The target was precorrin-2 dehydrogenase from Rhodospirillales.

Target sequence: MIPLAIDPKHLQLAVAGNGALTLRRLLALRRAGAEAVLVFADAPTPALAAAAGAFLRPCLPDAAALAELHLLWISDLPEPLAAGLAQAARTARVLVNVEDVPSGCDFHSVAEVRRGDLLITVSTNGAAPGLARGVRRGLESCFGPEWDARVEEIAALRHRWRAEGLSMPEISQRIEAVMAERCWLSCPTPR

Starting minibinder: NFEIFEVKTKKGKSSYAIQNKDDPGYIVLLLDDDDDDEFEAYLRDTKDLDDSKDEQEVDFESEDGKNKVKARYKKKKKEIIVL

A model of the two together, with the target as the first chain:
């Protein structure tokens, strides 16, 4: 597994499928900052069609459409059709995820916690998905909604100290001191 | 071309809803179960909403019409609170 954080700003993303999994993926991508996700659905549910809006393409992608994509999520399609589409996408050098078909994926979903710009992800490489969900829930409890403001505050301090001419080591030391003074992070005592 | 609403539930799970500004007035709500293994899509037609109100109680229906969810719609805050 190679960990990446994808910035959608320079990429063309798409989902292909007709149902609730496709809708869930679309919403997750938009929540992550992807504004222009294309939705290829030849028989979308009313909810998917309403959410997709102007980004709806009332067909599955052909070779020309696939050539314009970087990443494609496939869901809610009959297995032979999903497999055929995934193969066509790979031929076009598109990275593909087929929902609920791990062997069909060039990249995988991970458990995530988001607090503004703070992103924490959990993966067990598919070995222990229940454990990954449990770890995510624990992280959600440890890193509450206040972490959005904490990241913003530290970013503002760093920006101010760079503008004042402080060195990178000096800024790092001051940030560590702020975090320690406020007891934002604590490590269990080794035994 | 769309607005994202934060959805708050009694169980403390975060979820999201979306309104497409260029399409017929629907709000699409996705509700997950505790483990994110199961989920259901809900729709609310916005034509009957009072545009003069910042907050109002609304009903969402699942696509098959079998389930209903009552929520408080907060327009300015872009929040939906499941009741």
């Amino acid at each position: 597994m190679i960990p990446l954080a994808i910035d959608p700003k320079h990429l063309q993303l798409a989902v292909a499928g007709n149902g609730a999994l496709t809708l869930r993926r679309l919403l997750a991508l938009r929540r992550a900052g992807a504004e222009a996700v294309l939705v290829f659905a030849d028989a979308p549910t009313p909810a998917l069609a309403a959410a997709a809006g102007a980004f709806l393409r009332p067909c599955l992608p052909d070779a020309a459409a696939l050539a314009e994509l970087h990443l494609l999520w496939i869901s809610d399609l009959p297995e032979p059709l999903a497999a055929g589409l995934a193969q066509a996408a790979r031929t076009a050098r598109v990275l593909v995820n087929v929902e609920d078909v791990p062997s069909g994926c060039d990249f995988h979903s991970v458990a995530e916690v988001r607090r503004g710009d703070l992103l924490i992800t959990v993966s067990t490489n598919g070995a222990a998905p229940g454990l990954a969900r449990g770890v995510r829930r624990g992280l959600e409890s440890c890193f509450g909604p206040e972490w959005d403001a904490r990241v913003e505050e530290i970013a503002a301090l760093r920006h101010r100290w760079r503008a004042e001419g402080l060195s990178m080591p000096e800024i790092s030391q001051r940030i560590e001191a702020v975090m320690a003074e406020r007891c934002w992070l604590s490590c269990p005592t080794p035994r | 071309n769309f607005e994202i609403f934060e959805v708050k539930t009694k169980k403390g799970k975060s979820s999201y809803a979306i309104q497409n500004k260029d399409d017929p007035g629907y709000i699409v709500l996705l509700l997950d179960d505790d483990d994110d293994d199961e989920f259901e899509a809900y729709l609310r037609d916005t034509k009957d909403l009072d545009d003069s109100k910042d907050e109002q109680e609304v009903d969402f229906e699942s696509e098959d019409g079998k389930n209903k969810v009552k929520a408080r719609y907060k327009k300015k805050k872009k929040e939906i609170i499941v009741l």

Nothing here was measured; every structure and every effect on binding is a computed prediction.

Variant 1, D32N and D35E in the binder: about the same predicted binding as the starting design. D32 on strand 3 had formed a salt bridge with target R24, and loop residue D35 another with target R137. Neither replacement held a steady contact, which suggested that these bridges contributed little in this setting. The starting design remained the template, the best design so far and the basis for the next variant.

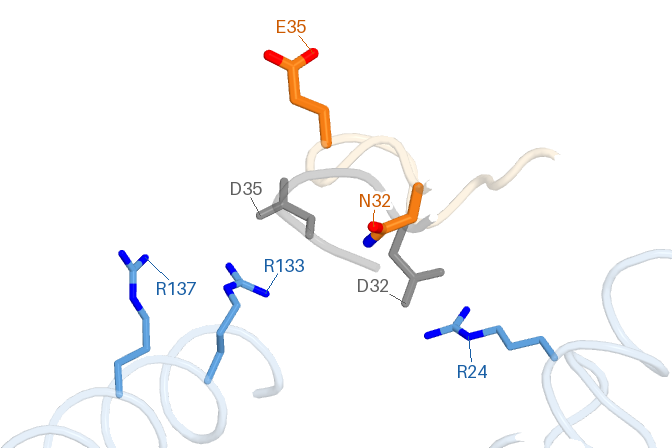
D32N and D35E near target R24, R133 and R137, with old side chains gray, new ones orange and target residues blue. Throughout, dashed lines are the polar contacts of just the one model drawn; the text counts only contacts that most of the models share.

The takeaway for variant 2, I18L and F39V: modelled binding held roughly steady. On strand 2, L18 kept target L27 and A51 but lost R30; on strand 4, the smaller V39 kept target A20 and R24 but lost L21. Binder Y16, L30 and D32 gained packing against target A28, L23 and R24, respectively, perhaps offsetting those losses. Neither substitution was adopted.

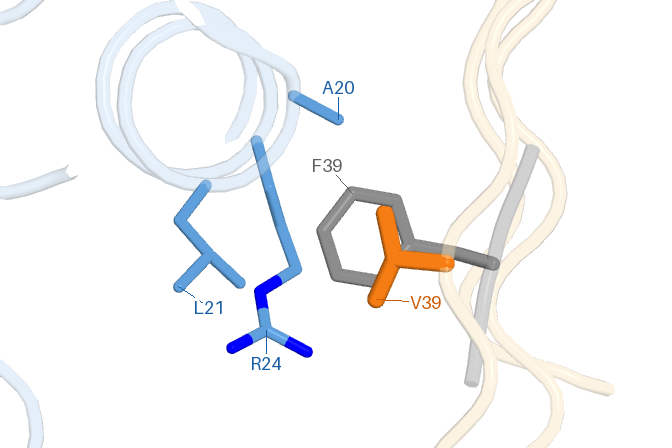
F39V with target A20, L21 and R24.

Predicted affinity after Y16K and V28I, variant 3, was greatly reduced. Binder Y16 had rested against target R31, and V28 against target L23, A47, A50 and A51. The variant could not be placed reliably on the target. Lysine beside an arginine may have been repelled, or isoleucine may have crowded the alanine surface, but the pair did not separate these possibilities.

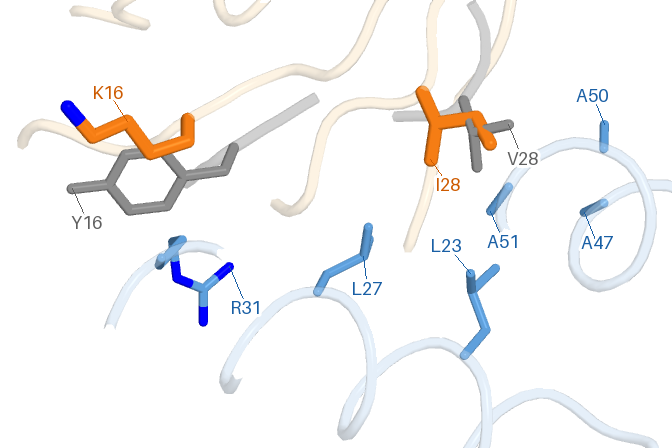
V28I and Y16K with target L23, L27, R31, A47, A50 and A51.

With F2Y and V28M made in variant 4, recognition of the target was predicted to deteriorate sharply. F2 on strand 1 had lain against target R30 and E35, while V28 on strand 3 covered target L23 and the nearby alanines. No dependable binding arrangement emerged. Either the added hydroxyl or the longer methionine could have disturbed a close fit.

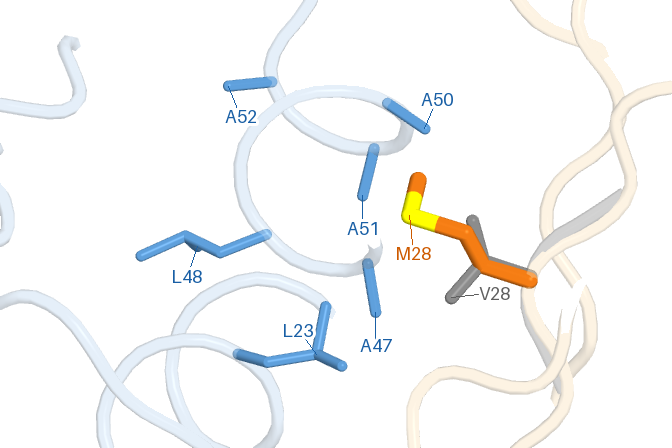
V28M, overlaid on the earlier design's pose, near target L23, A47, A50 and A51.

Variant 5, F2Y and A41L: a large predicted regression from the template. Binder F2 had packed against target R30 and E35, whereas A41 on strand 4 had only grazed target L23 and A47. The variant's position on the target was uncertain. Leucine might have needed more room than the alanine site offered, although F2Y could equally have been responsible.

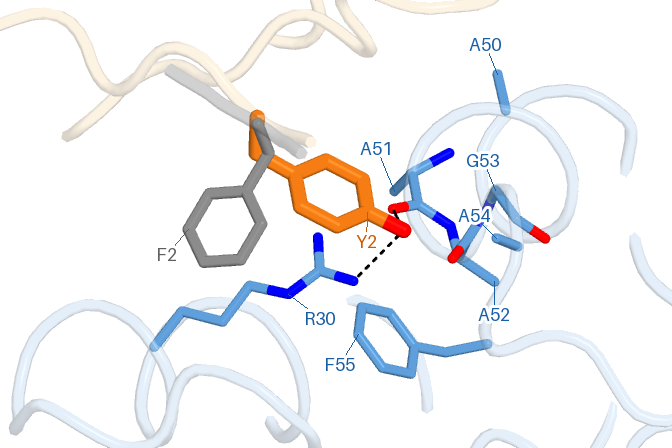
F2Y with target R30 and the stretch from A50 to F55.

The takeaway for variant 6, D23Q and E63L: computed binding deteriorated severely. Binder D23 had sat in a loop at the fringe of the site, near target A49, A50 and G53. Binder E63, in another loop, had hydrogen-bonded to target T45 and the A47 backbone while packing against A47. Leucine's side chain cannot make such bonds, a plausible reason why no convincing complex formed.

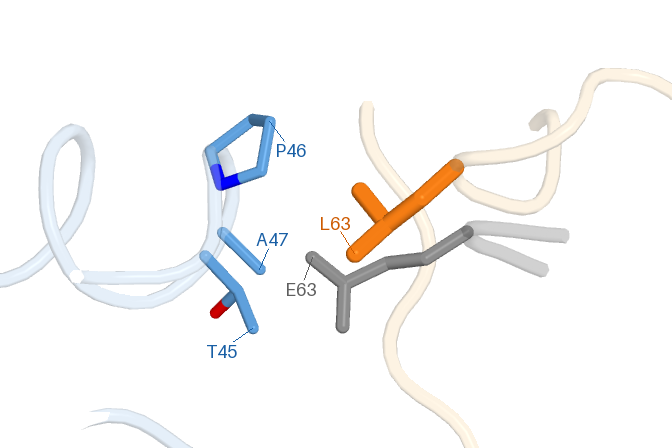
E63L with target T45, P46 and A47.

Predicted affinity after F39V and L43M, variant 7, was improved. Both substitutions lay on strand 4, where V39 retained target A20 and R24 without L21, and M43 covered target P46 and A47 as leucine had. Binder Y16 gained target A28, L30 gained target L23, and D34 formed a salt bridge with target R136, while V28 lost target L23, A50 and A51. Flexible methionine beside a smaller valine may have let the sheet settle differently. F39V had been about neutral alongside I18L, but L43M was not tried alone, so the credit belonged to the pair. This variant became the template.

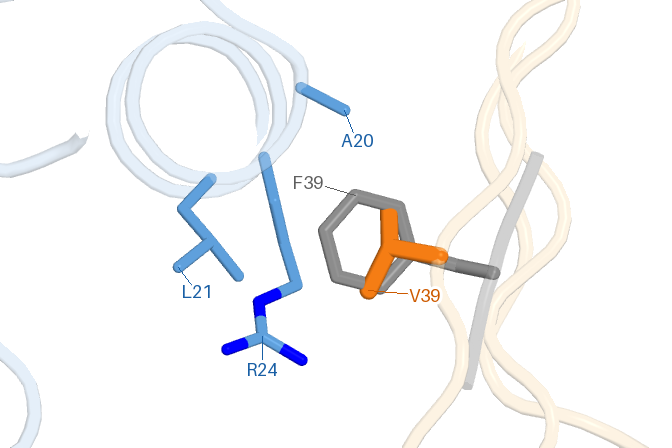
F39V beside target A20, L21 and R24.

With L30W and D32Y made in variant 8, recognition was expected to deteriorate greatly. On strand 3, L30 had nestled against target L23, R24 and L27, and D32 had both packed and paired its charge with target R24. The variant had no trustworthy placement. Since losing the D32 bridge had been tolerated in variant 1, aromatic bulk seemed a likelier cause than the missing charge.

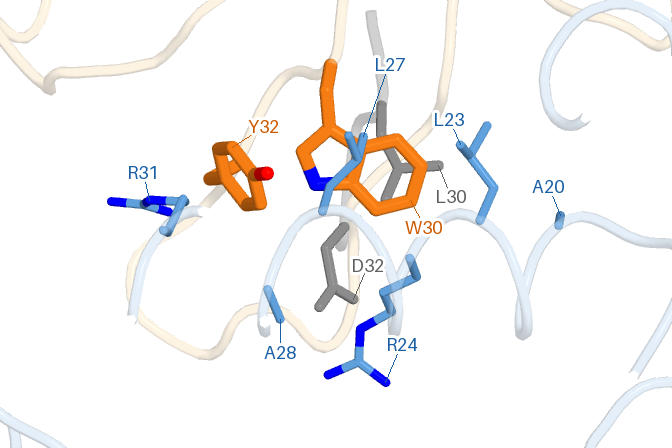
L30W and D32Y with target residues including L23, R24 and L27.

Variant 9, S15D and N20Y: a steep regression in predicted binding. Loop residue S15 had brushed target R31, and D15 made no lasting contact. On strand 2, N20 had lightly touched target A50, G53 and A54, and Y20 packed against G53. Binder I4 gained packing on target R30, and binder Y26 packed against target A50 and hydrogen-bonded to its backbone. These mostly added contacts did not explain the decline.

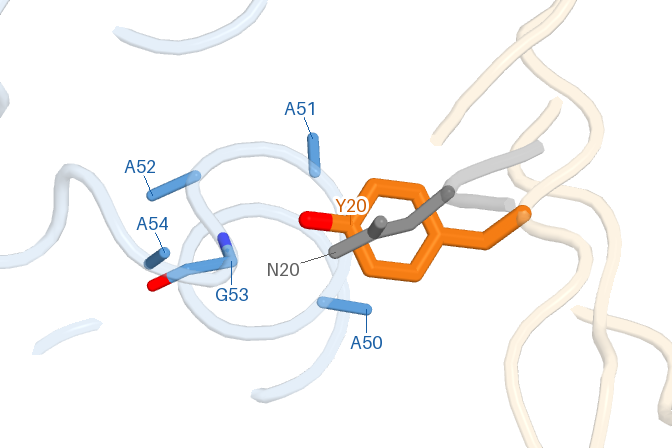
N20Y with the target stretch from A50 to A54.

The takeaway for variant 10, I18V and E63R: modelled binding fell sharply. Binder I18 had packed against target L27 and R30, and E63 had hydrogen-bonded to target T45 and the A47 backbone. The new complex was too uncertain to read. Valine may have left a gap, and arginine, a hydrogen-bond donor, was probably a poor replacement for an acceptor at the start of a target helix.

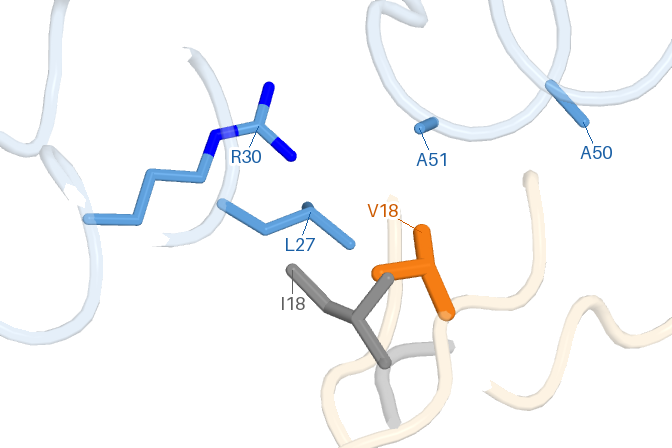
I18V with target L27, R30, A50 and A51.

Predicted affinity after Y16F and V39I, variant 11, was essentially unchanged. On strand 2, F16 lay against target L27, A28 and R31 just as tyrosine had, suggesting that the ring mattered more than the hydroxyl. Binder I39 reached target L21 in addition to A20 and R24, with no evident net benefit. Variant 7 stayed the template.

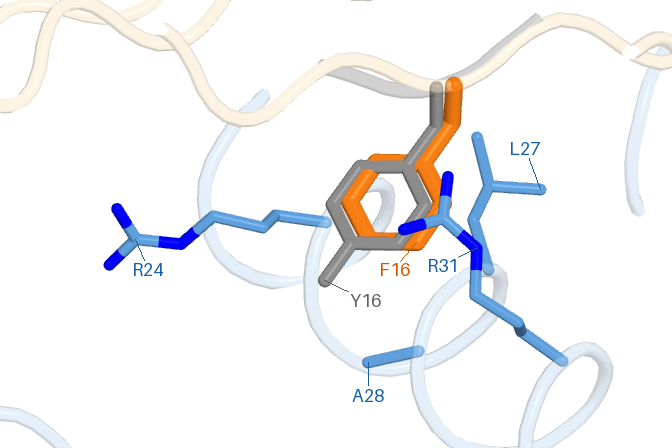
Y16F with target R24, L27, A28 and R31.

With I4L and D34E made in variant 12, recognition was predicted to improve. On strand 1, I4 had only skimmed target R30 and R31, whereas L4 packed against both. Loop residue E34 kept the salt bridge to target R136 and added one to R137, and binder V39 picked up target L21. Leucine's different branching may have fitted the arginine stems better, and glutamate's extra methylene probably extended the reach of its charge. Neither effect was isolated, and both substitutions were carried into the new template.

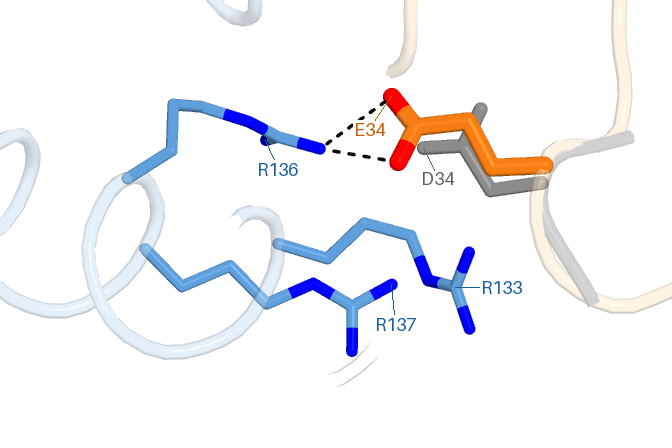
D34E with target R133, R136 and R137.

Variant 13, L30Y and D35N: a major predicted regression from the template. Binder L30 had sat against target L23, R24 and L27, while D35 had scarcely reached target R137. No reliable bound arrangement was found. Given the marginal role of D35 and the similar result in variant 8, an aromatic ring at position 30 was the likelier problem.

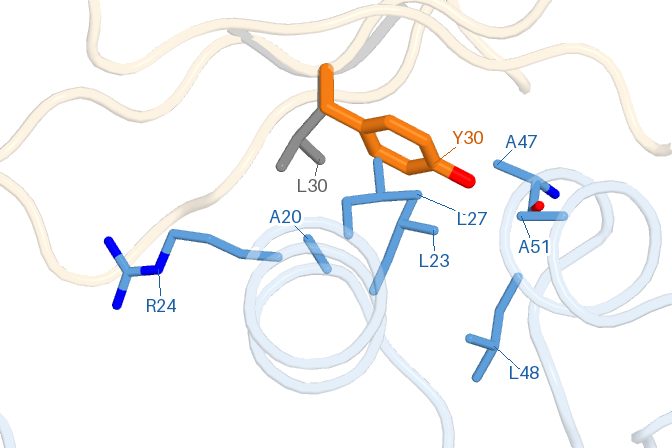
L30Y, overlaid on the earlier design's pose, near target L23, R24 and L27.

The takeaway for variant 14, D22S and E63P: computed binding deteriorated. Loop residue D22 had been in faint contact with target A54, and S22 held no steady contact. Binder P63 packed against target P46, giving up the glutamate's packing and backbone hydrogen bond at A47. Binder L4 also lost target R31, and V28 lost target A47. Removing the side-chain acceptor may have loosened the interface, consistent with the earlier variants at position 63.

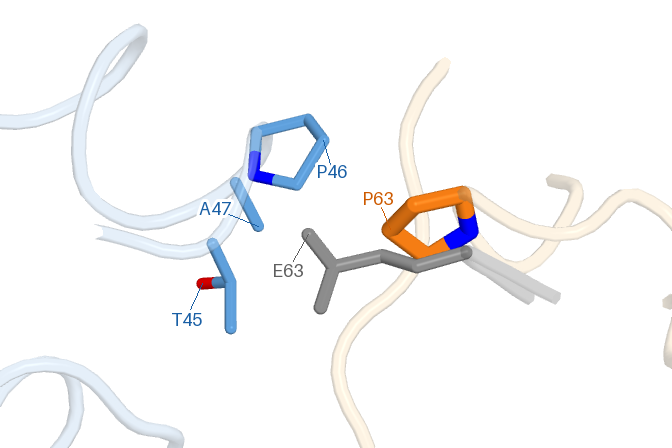
E63P with target T45, P46 and A47.

Predicted affinity after L30M and M43F, variant 15, was much reduced. Binder M30 still met target L23, R24 and L27, and F43 still met target P46 and A47. Elsewhere, the backbone hydrogen bond between binder S15 and target R31 disappeared, as did the packing of V39 against target L21. The new shapes may have shifted the sheet, although the contacts only partly explained so large a drop.

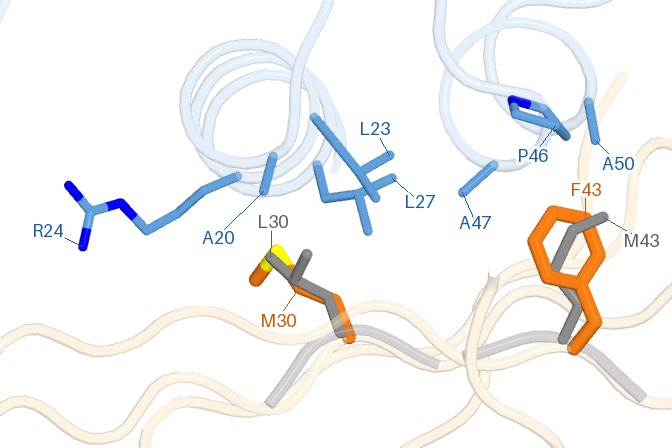
L30M and M43F with target residues including L23, R24, L27, P46 and A47.

With N20F and D32Q made in variant 16, recognition was expected to weaken drastically. In the template, binder N20 hydrogen-bonded to the backbone of target A50, and D32 formed a salt bridge with target R24. The variant could not be positioned with confidence. Phenylalanine cannot supply that hydrogen bond, and together with variant 9 this hinted that a ring suited position 20 poorly.

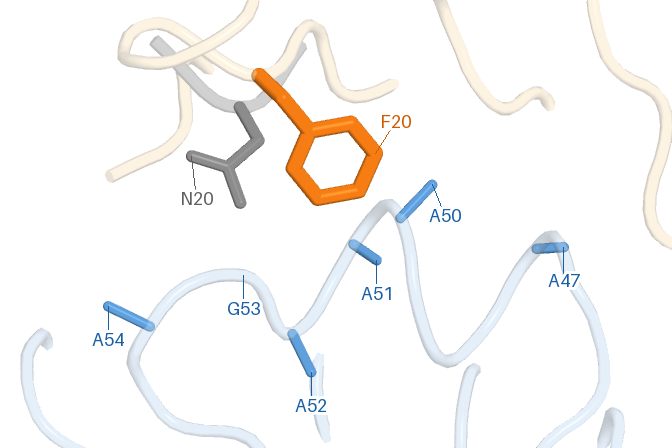
N20F, overlaid on the earlier design's pose, near target A47 and A50 to A54.

Variant 17, I18Y and D22V: a large regression in modelled binding. Binder Y18 kept target L27 and R30 and added hydrogen bonds to the target backbone at L27 and R31, but lost A51. V22 gave up the slight touch on target A54. On strand 1, F2 lost target E35, and L4 lost target R30 and R31. The larger ring may have gained its hydrogen bonds at the cost of displacing that strand.

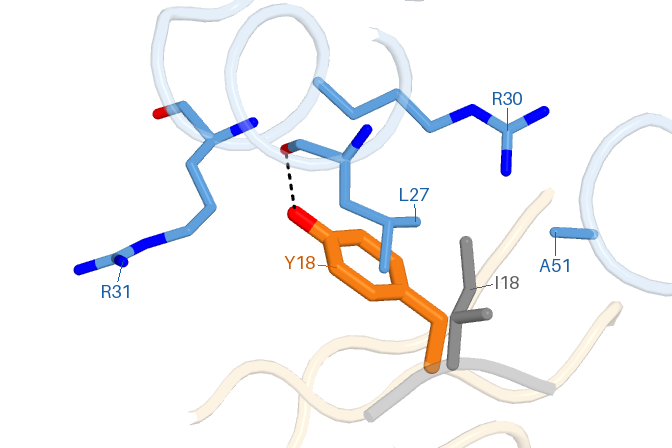
I18Y with target L27, R30, R31 and A51.

The takeaway for variant 18, F2Y and A41F: predicted binding deteriorated greatly. Binder Y2 kept target R30 but lost E35, while F41 reached target A20, L23 and R24. Binder Y26 gained target A50, yet S15 lost its backbone hydrogen bond with target R31, V28 lost target A47, and L30 lost target L23. The ring at position 41 may have propped the sheet away from the target, though F2Y had also been present in two other much poorer variants.

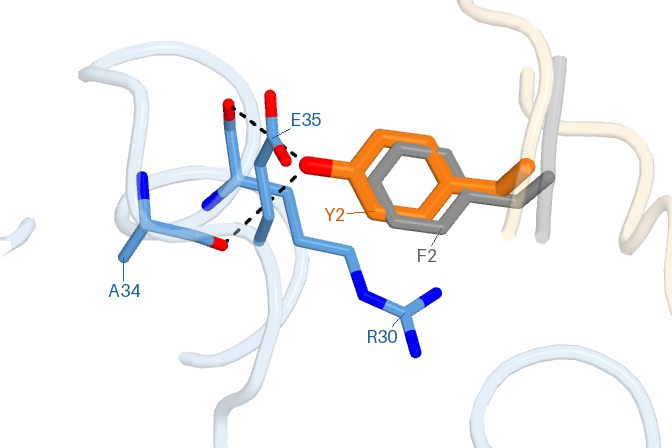
F2Y with target R30, A34 and E35.

The best design overall was variant 12, carrying I4L, D34E, F39V and L43M. Its predicted binding was far better than that of the starting design, and its interface was modelled with confidence.

Final minibinder: NFELFEVKTKKGKSSYAIQNKDDPGYIVLLLDDEDDDEVEAYMRDTKDLDDSKDEQEVDFESEDGKNKVKARYKKKKKEIIVL

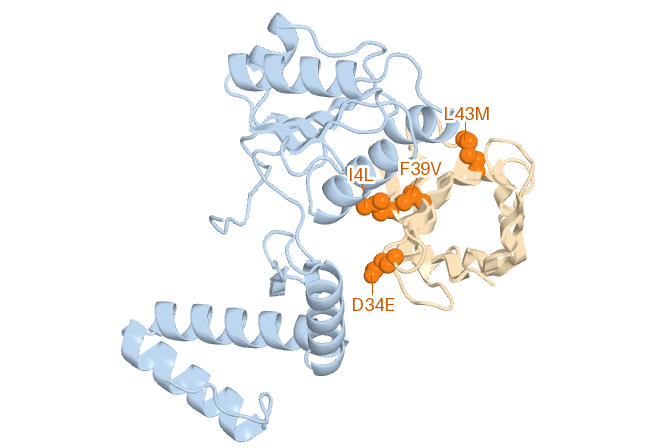
The final complex, with the target pale blue, the binder pale orange and side chains that differ from the start as orange spheres.

The predictions favored a sheet of closely fitted hydrophobic side chains laid across the target's helices. Binder I18, V28 and L30 supplied modest aliphatic groups for the patch formed by target L23, L27, A47 and A51. Binder F2, L4 and a ring at position 16, tyrosine or phenylalanine, covered target R30 and R31. On strand 4, the favored combination was valine or isoleucine at position 39, against target A20, L21 and R24, with methionine at position 43, against target P46 and A47.

Around that core, the predictions favored glutamate at binder position 34 to reach target R136 and R137, along with polar residues placed for hydrogen bonds: E63 to the target A47 backbone, N20 to the target A50 backbone, and S15 at target R31. The salt bridges from binder D32 and D35 appeared dispensable in the starting design.

The predictions disfavored variants with aromatics at binder positions 18, 20, 30 or 43, larger residues at 28 or 41, tyrosine at 2, lysine at 16, or any of the tested replacements for E63. Because substitutions came in pairs, each of these preferences remained an inference. Overall, modest changes in shape and reach fared better in the predictions than added bulk, even where the bulk made new contacts.